# Minibinder variants against a Pseudoalteromonas orphan lipoprotein

The target was an orphan lipoprotein from Pseudoalteromonas, or possibly one domain of it.

Target sequence: MVKPLLSVFSLIIGLTGCNTSSPSKQDQVDTLSLCEKVEALINSAPSGFEPLKGAQTSTPFLTSWQAKAHLVGKQCQISNYSTGSTGYHCEQNFSSENLASHVFDTSKHLVESCLSTEWKAVKKKNTLQFSKAAQSPTLSLSKHDTFDKNKPWQVKLEISQ

Starting minibinder: SEEEDERAEKLIKELRKALRDFADKIDSPDFNPKKRQKVIQRFLKLYEKYKKIKFSDEAHIRAVEWNFSKFSKYIEAN

The predicted pose of the binder on its target:
């Protein structure tokens, strides 16, 4: 009379990494005019863009959220950096340099038309920076290369304080 | 300092190159778990290097941390 009891515990359960999480409540902010979006971003920068934070997109390397306001393409995020600062940025990649240059110029015109004359623009290499006072956020419009060989040109708008 | 800025810019270049090399590898028919692990090791080495660099320009910190986050998402997806 024997009771062989074989207990096999196989419980390696650690594969819940990247799950689907894409609540999209962007309609409310995206119906704003382009200048209203610029103003909302500037005004919310001191709070770390709190009212404009969407779904969390954090990684172990960067705390981040989808941004509800879209100004340059739709790849827009709000991120907390290791410095303790929070920034907003949007980027859009292009297959041609001419398309990227056109969007850069269009975005420059948009930002200029939304900002009062108190804002000063300074050009540095591939970046155009707009600033008003030390307490105000900085808006930076730039062109970059990308890692994607199919869309190697990028335009990026960044707002930081 | 100029030396700190140079190291930061070099790291950003290395990170972008590593990401481009990975993007090329995932399209290759001989991509496999061993090669994926090498990508992860390269990524972690770059992160350890980042932790040792002192930055004088916050824009460099943002660029590096953004690229690490993007790279980690790309690894996770592939």
């Amino acid at each position: 009379m024997v009771k062989p009891l074989l207990s096999v515990f196989s419980l390696i359960i650690g594969l819940t990494g990247c799950n689907t999480s894409s609540p999209s409540k962007q309609d409310q902010v995206d119906t704003l005019s382009l200048c209203e979006k610029v103003e909302a971003l500037i005004n919310s920068a001191p709070s770390g863009f709190e009212p404009l934070k969407g779904a969390q997109t954090s990684t172990p390397f960067l705390t981040s959220w989808q941004a509800k306001a879209h100004l340059v393409g739709k790849q827009c995020q709000i991120s907390n950096y290791s410095t303790g600062s929070t920034g907003y940025h949007c980027e859009q990649n292009f297959s041609s340099e001419n398309l990227a240059s056109h969007v850069f110029d269009t975005s420059k015109h948009l930002v200029e038309s939304c900002l009062s004359t108190e804002w000063k623009a300074v050009k540095k290499k591939n970046t155009l920076q707009f600033s008003k006072a030390a307490q105000s956020p900085t808006l930076s419009l730039s062109k970059h290369d990308t890692f994607d060989k199919n869309k190697p040109w990028q335009v990026k708008l960044e707002i930081s304080q | 300092s100029e030396e700190e800025d140079e190291r930061a810019e070099k790291l950003i270049k290395e990170l972008r190159k590593a990401l481009r090399d990975f993007a090329d590898k995932i399209d290759s028919p001989d991509f496999n778990p061993k090669k994926r692990q090498k990508v992860i090791q390269r990524f972690l080495k770059l992160y350890e290097k980042y932790k040792k660099i002192k930055f004088s320009d916050e824009a460099h910190i943002r660029a590096v941390e953004w690229n690490f986050s993007k790279f980690s998402k790309y690894i996770e997806a592939n």

All structures and outcomes here were predicted by computer, and none was measured in an experiment.

## Trial 1: H60Y and S72A

Both replacements were in binder helix 3, where H60 had no consistent target contact and S72 rested against target F61. Predicted binding was essentially unchanged, so the starting design remained the running best.

Y60 also found no lasting partner, while A72 touched target T59 and F61. Nearby contacts were both gained and lost. The serine hydroxyl at 72 appeared dispensable.

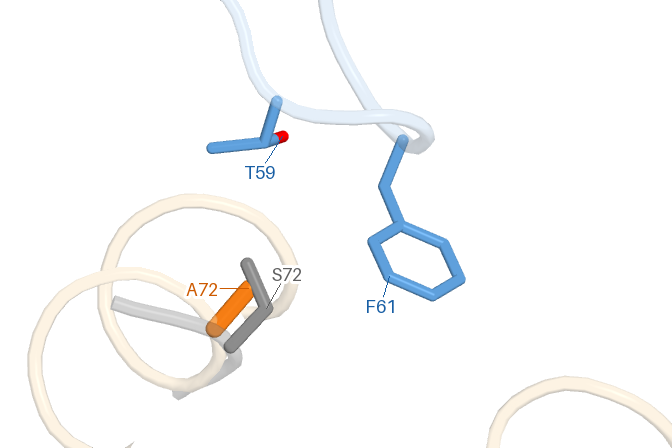
S72A beside target T59 and F61, with the old side chain in gray, the new one in orange and target residues in blue. Only one of the repeated predictions is pictured each time, with dashes for its possible hydrogen bonds; the description keeps to bonds found in a majority of the models.

## Trial 2: L19K and K70H

Binder L19 in helix 1 and K70 in helix 3 both lay against target F147, and K70 also formed a salt bridge with target E91. The variant came out behind in the prediction and was dropped.

K19 still reached target F147, but H70 only grazed it and made no salt bridge. Histidine is shorter than lysine and mostly uncharged at neutral pH, making the lost charge pair a likely cause.

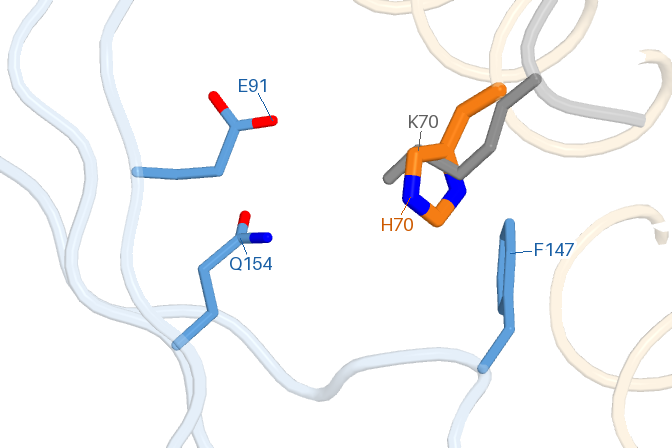
K70H with target E91, F147 and Q154.

## Trial 3: L19K and W66I

L19K, next to target F147, was now paired with a replacement in helix 3. There, W66 had contacted target Q77 and H89 and hydrogen-bonded to target E91. This design was predicted to bind better and became the running best, with both replacements kept.

I66 settled against target Y81 and H89, and K19 stayed on target F147, joined by binder R16. A compact hydrophobic side chain may have fitted those two rings better than tryptophan, although W66I was not tested alone.

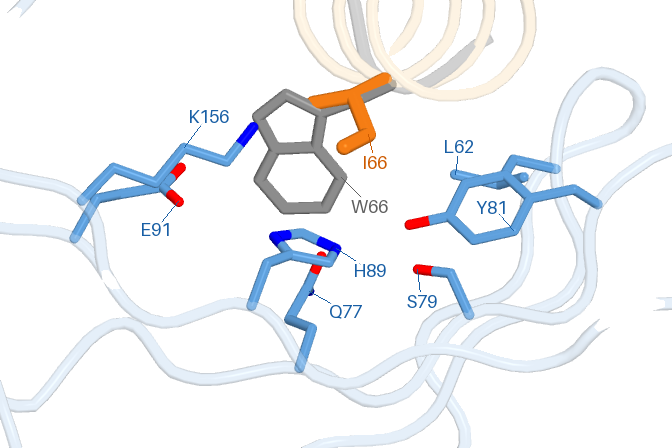
W66I among target Q77, Y81, H89 and E91.

## Trial 4: R20K and S72K

In the running best, R20 in helix 1 leaned on target K149, and S72 in helix 3 on target F61. Predicted binding was much weaker with the two lysines, and neither was kept.

K20 merely brushed target F147, while K72 lay against target T59 and F61. Placing a charge beside a phenyl ring without an acidic partner may have been costly, as may losing the arginine's contact.

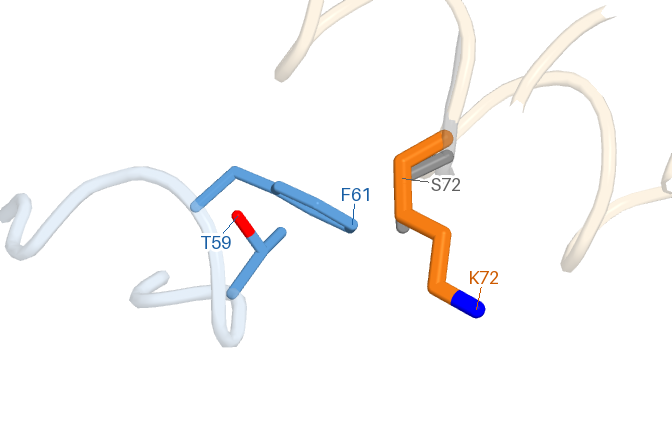
S72K next to target T59 and F61.

## Trial 5: R62K, E65K and K73M

Along binder helix 3, R62 had rested on target Y81 and paired with target E158. E65 had hydrogen-bonded to the backbone and side chain of target S82, and K73 to the backbone of target T57 while touching target T59. The combination came out far behind in the prediction and was discarded.

The binder shifted on the target. K62 retained the salt bridge, K65 switched to the backbone of target Y81, and M73 kept only the contact with target T59. Losing the original hydrogen bonds at 65 and 73 plausibly unseated the helix.

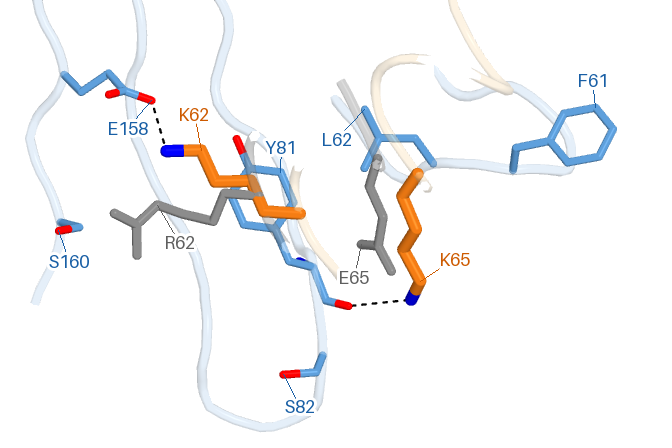
E65K and R62K near target Y81, S82 and E158.

## Trial 6: L44F, R62P and I66V

L44 in helix 2 had only skimmed target F61. In helix 3, R62 had engaged target Y81 and E158, and I66 target Y81 and H89. The variant was predicted to bind far worse, leaving the running best in place.

The binder could not be placed reliably, so its new contacts were unknown. Proline was the leading suspect, since it cannot form the salt bridge and lacks the backbone NH needed for helical hydrogen bonding.

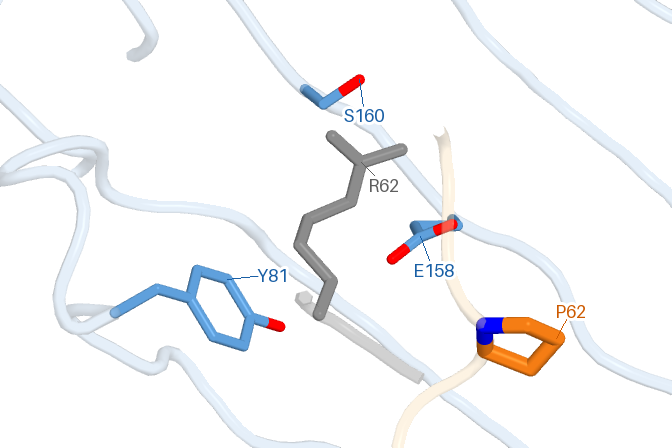
R62P with target Y81, E158 and S160, the variant superimposed on the earlier design's pose.

## Trial 7: K19E, R20Y and R62L

Helix 1 residues K19 and R20 had touched target F147 and K149 respectively, while R62 in helix 3 held its salt bridge to target E158. Predicted binding became far weaker, and the set was rejected.

No dependable binding orientation emerged. Three positive charges had gone at once, and the one facing target E158 may have mattered most, though the replacements could not be separated.

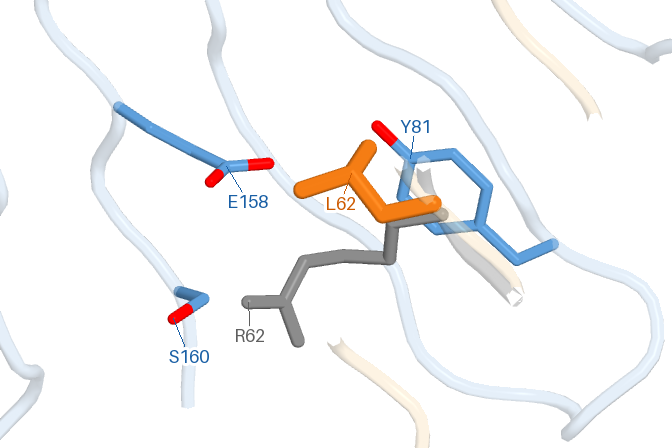
R62L overlaid on the earlier design's pose, beside target Y81, E158 and S160.

## Trial 8: K19L, V39I and S69D

K19 in helix 1 had sat on target F147, V39 in helix 2 had no regular target partner, and S69 in helix 3 had touched target L62. Together the replacements came out ahead in the prediction, and all three entered the running best.

L19 kept the contact with target F147, and I39 stayed out of the interface. D69 remained on target L62 and added hydrogen bonds to target T59 and Q77, the latter also bonding to binder K73. This polar network probably helped, as a carboxylate can accept hydrogen bonds from a hydroxyl and an amide together.

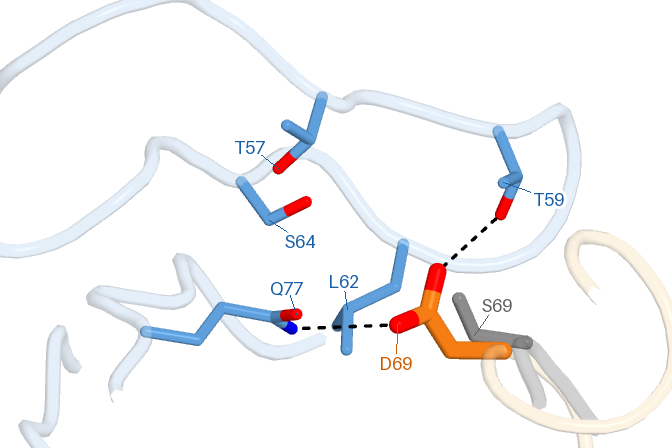
S69D among target T59, L62 and Q77.

## Trial 9: D24E, E58D and K73M

D24 in helix 1 had lightly touched target K149, and E58 in helix 3 had rested on target T83. K73 lay along target T57 and T59, hydrogen-bonding to the target's T57 backbone, S64 and Q77. This variant was predicted to bind much worse and was set aside.

E24 and D58 kept their neighbors, but M73 touched only target T59, and binder D69 lost its bond to target Q77. Methionine has roughly lysine's reach without its hydrogen-bond donors, which likely broke up the network.

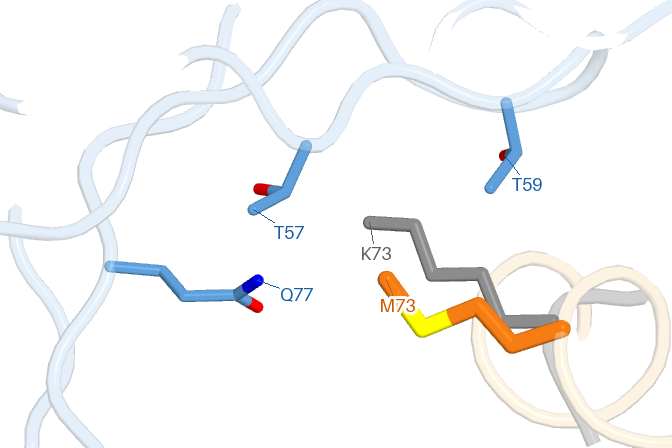
K73M with target T57, T59 and Q77, the old binder superimposed on the new pose.

## Trial 10: E65T and D69S

Two acidic residues in helix 3 were exchanged: E65, which had hydrogen-bonded to target S82, and D69, which had bonded to target T59 and Q77. The prediction put the pair far behind, so the running best stood.

T65 made only glancing contacts with target F61, L62 and Y81. S69 held on to target T59 but lost the bond to target Q77. Threonine was apparently too short to reach target S82, so two neighboring anchors were weakened together.

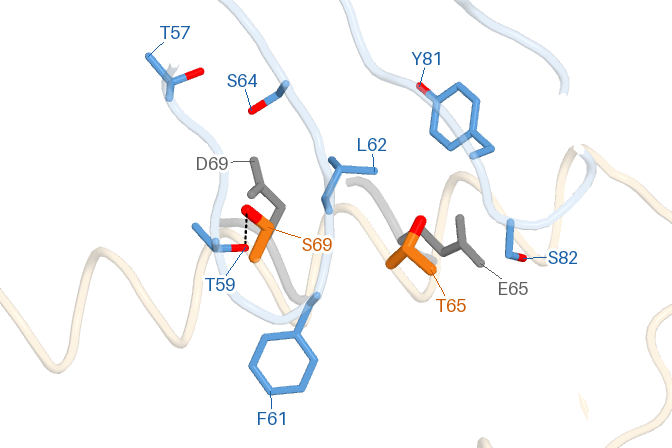
D69S and E65T with target T59, L62, Y81 and S82.

## Trial 11: D24Y, E58L and D69A

Binder D24 had grazed target K149, E58 had contacted target T83, and D69 had bonded to target T59 and Q77. With these three acids replaced, predicted binding was weaker, and nothing was carried forward.

Y24 lay against target K149, while L58 scarcely reached target T83. A69 fitted against target T59 and L62, but a methyl group cannot hydrogen-bond, which probably contributed to the decline.

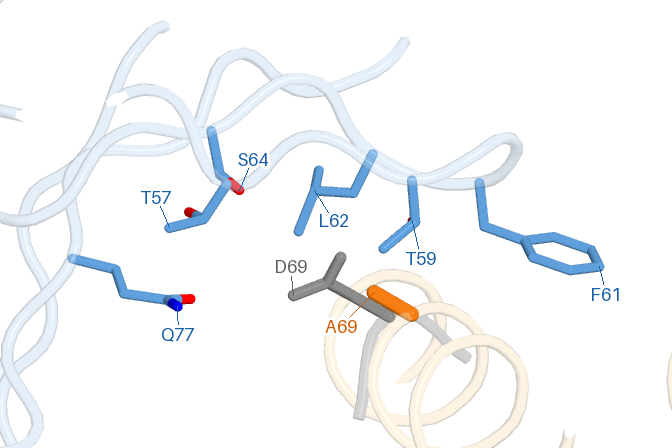
D69A near target T59, L62 and Q77.

## Trial 12: Y47F and K73Y

Y47 in helix 2 had pressed against target F61, and K73 in helix 3 had bonded to target T57, S64 and Q77. The design came out far behind in the prediction and was not retained.

F47 preserved the aromatic contact. Y73 only brushed target T59, and binder D69 again lost its bond to target Q77. As with methionine, this suggested that lysine's amino group helped organize the site.

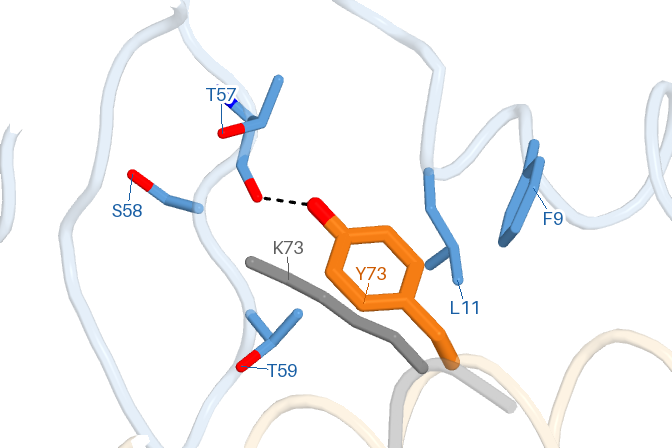
K73Y near target T57, S58 and T59, with the old binder overlaid on the new pose.

## Trial 13: I66V and D69G

Both replacements trimmed side chains in helix 3, where I66 had contacted target Y81 and H89, and D69 had bonded to target T59 and Q77. The result was predicted to bind worse, and the running best was unchanged.

V66 still reached both rings, whereas G69 had only faint contact with target T59, F61 and L62. Glycine seemed the likelier cause, because it removed the hydrogen bonds and tends to destabilize helices.

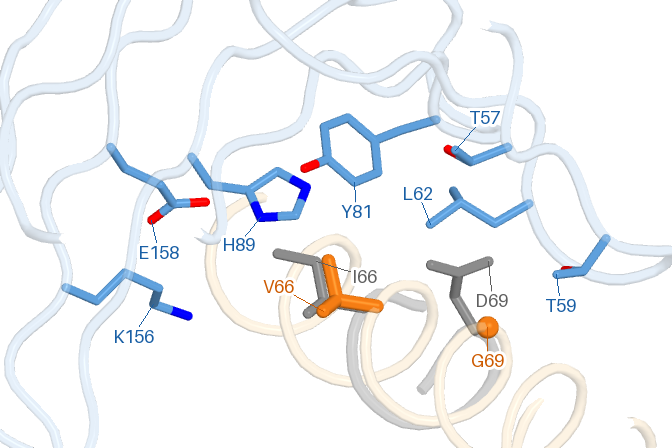
I66V and D69G with target T59, L62, Y81 and H89.

## Trial 14: L19R, E58I and E65W

L19 in helix 1 had rested on target F147. In helix 3, E58 had touched target T83, and E65 had bonded to target S82. Predicted binding was far weaker, and all three replacements were dropped.

The binder's placement was too uncertain for contacts to explain the result. One possibility was that bulky tryptophan could not reproduce glutamate's hydrogen bonds to the target loop.

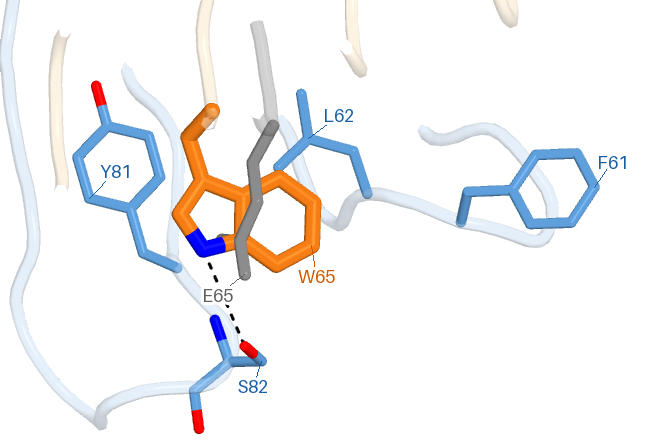
E65W with target F61, L62, Y81 and S82.

## Trial 15: I66R, F68L and D69S

In helix 3, I66 had sat against target Y81 and H89, F68 had touched target F61, and D69 had bonded to target T59 and Q77. The variant came out about level in the prediction and did not displace the running best.

R66 kept both ring contacts, hydrogen-bonded to target Y81 and formed a salt bridge with target E158, but also approached the positive charge of target K156. L68 stayed on target F61, and S69 lacked the bond to target Q77. Gains and losses may have canceled.

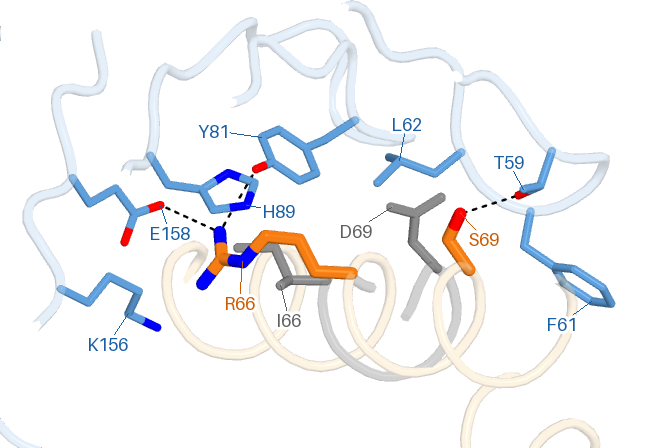
I66R and D69S among target T59, Y81, H89, K156 and E158.

## Trial 16: R16L and F68L

R16 in helix 1 had hydrogen-bonded to the backbone of target D145, and F68 in helix 3 had contacted target F61. Predicted binding was stronger, making this the running best.

L16 nestled against target D145 and T146, L68 remained on target F61, and binder L44 gained contacts with target P60 and F61. The smaller residue at 68 may have let helix 2 approach that loop. Removing R16, which had neared target K156 in some variants, may also have eased repulsion. Neither replacement was tested alone.

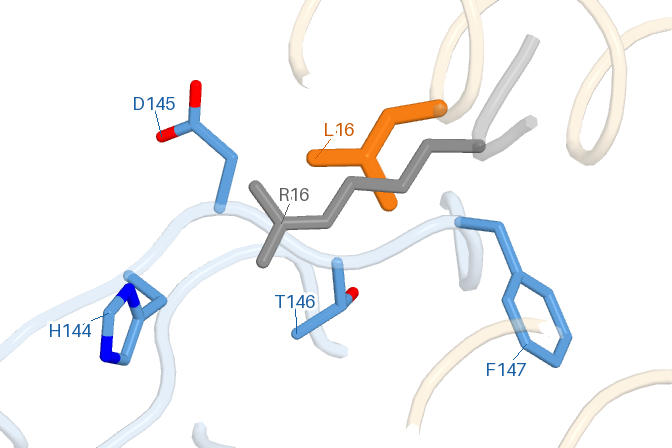
R16L beside target H144, D145, T146 and F147.

## The overall best design

The design from trial 16 was the overall best and was predicted to bind far better than the start. It carried R16L, V39I, W66I, F68L and S69D, with position 19 back at leucine.

Final sequence: SEEEDERAEKLIKELLKALRDFADKIDSPDFNPKKRQKIIQRFLKLYEKYKKIKFSDEAHIRAVEINLDKFSKYIEAN

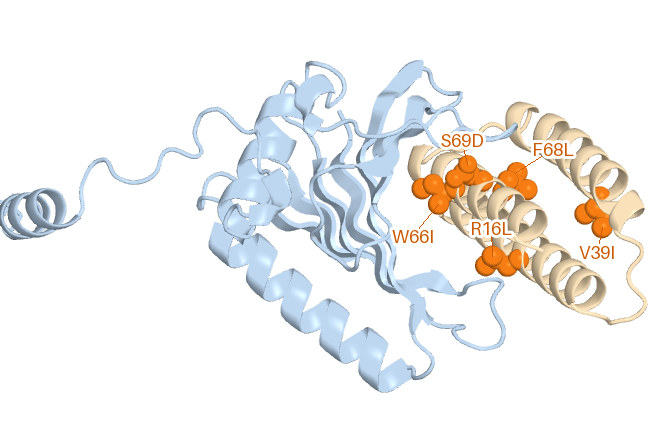
The whole final complex, with the target in pale blue, the binder in pale orange and side chains that differ from the start as orange spheres.

## What this target wants from a binder

The predictions favored a row of polar anchors along binder helix 3: R62 for target E158, E65 for target S82, D69 for target T59 and Q77, K70 for target E91, and K73 for target T57 and Q77. Among them, isoleucine at 66 suited target Y81 and H89, with arginine tolerated in one combination.

They also favored covering two target phenylalanines with hydrophobic side chains. Binder F43, L44, Y47 and L68 gathered around target F61, with a small residue at 72. Binder L19, F71 and Y74 met target F147, while L16, R20 and D24 engaged the surrounding target stretch from D145 to K149.

Since replacements came in groups, the cautions are inferences. Every variant that altered binder R62, E65 or K73 was predicted to bind far worse. The predictions also argued against proline or glycine within helix 3, lysine at 72, histidine at 70, and a residue at 69 whose side chain cannot hydrogen-bond.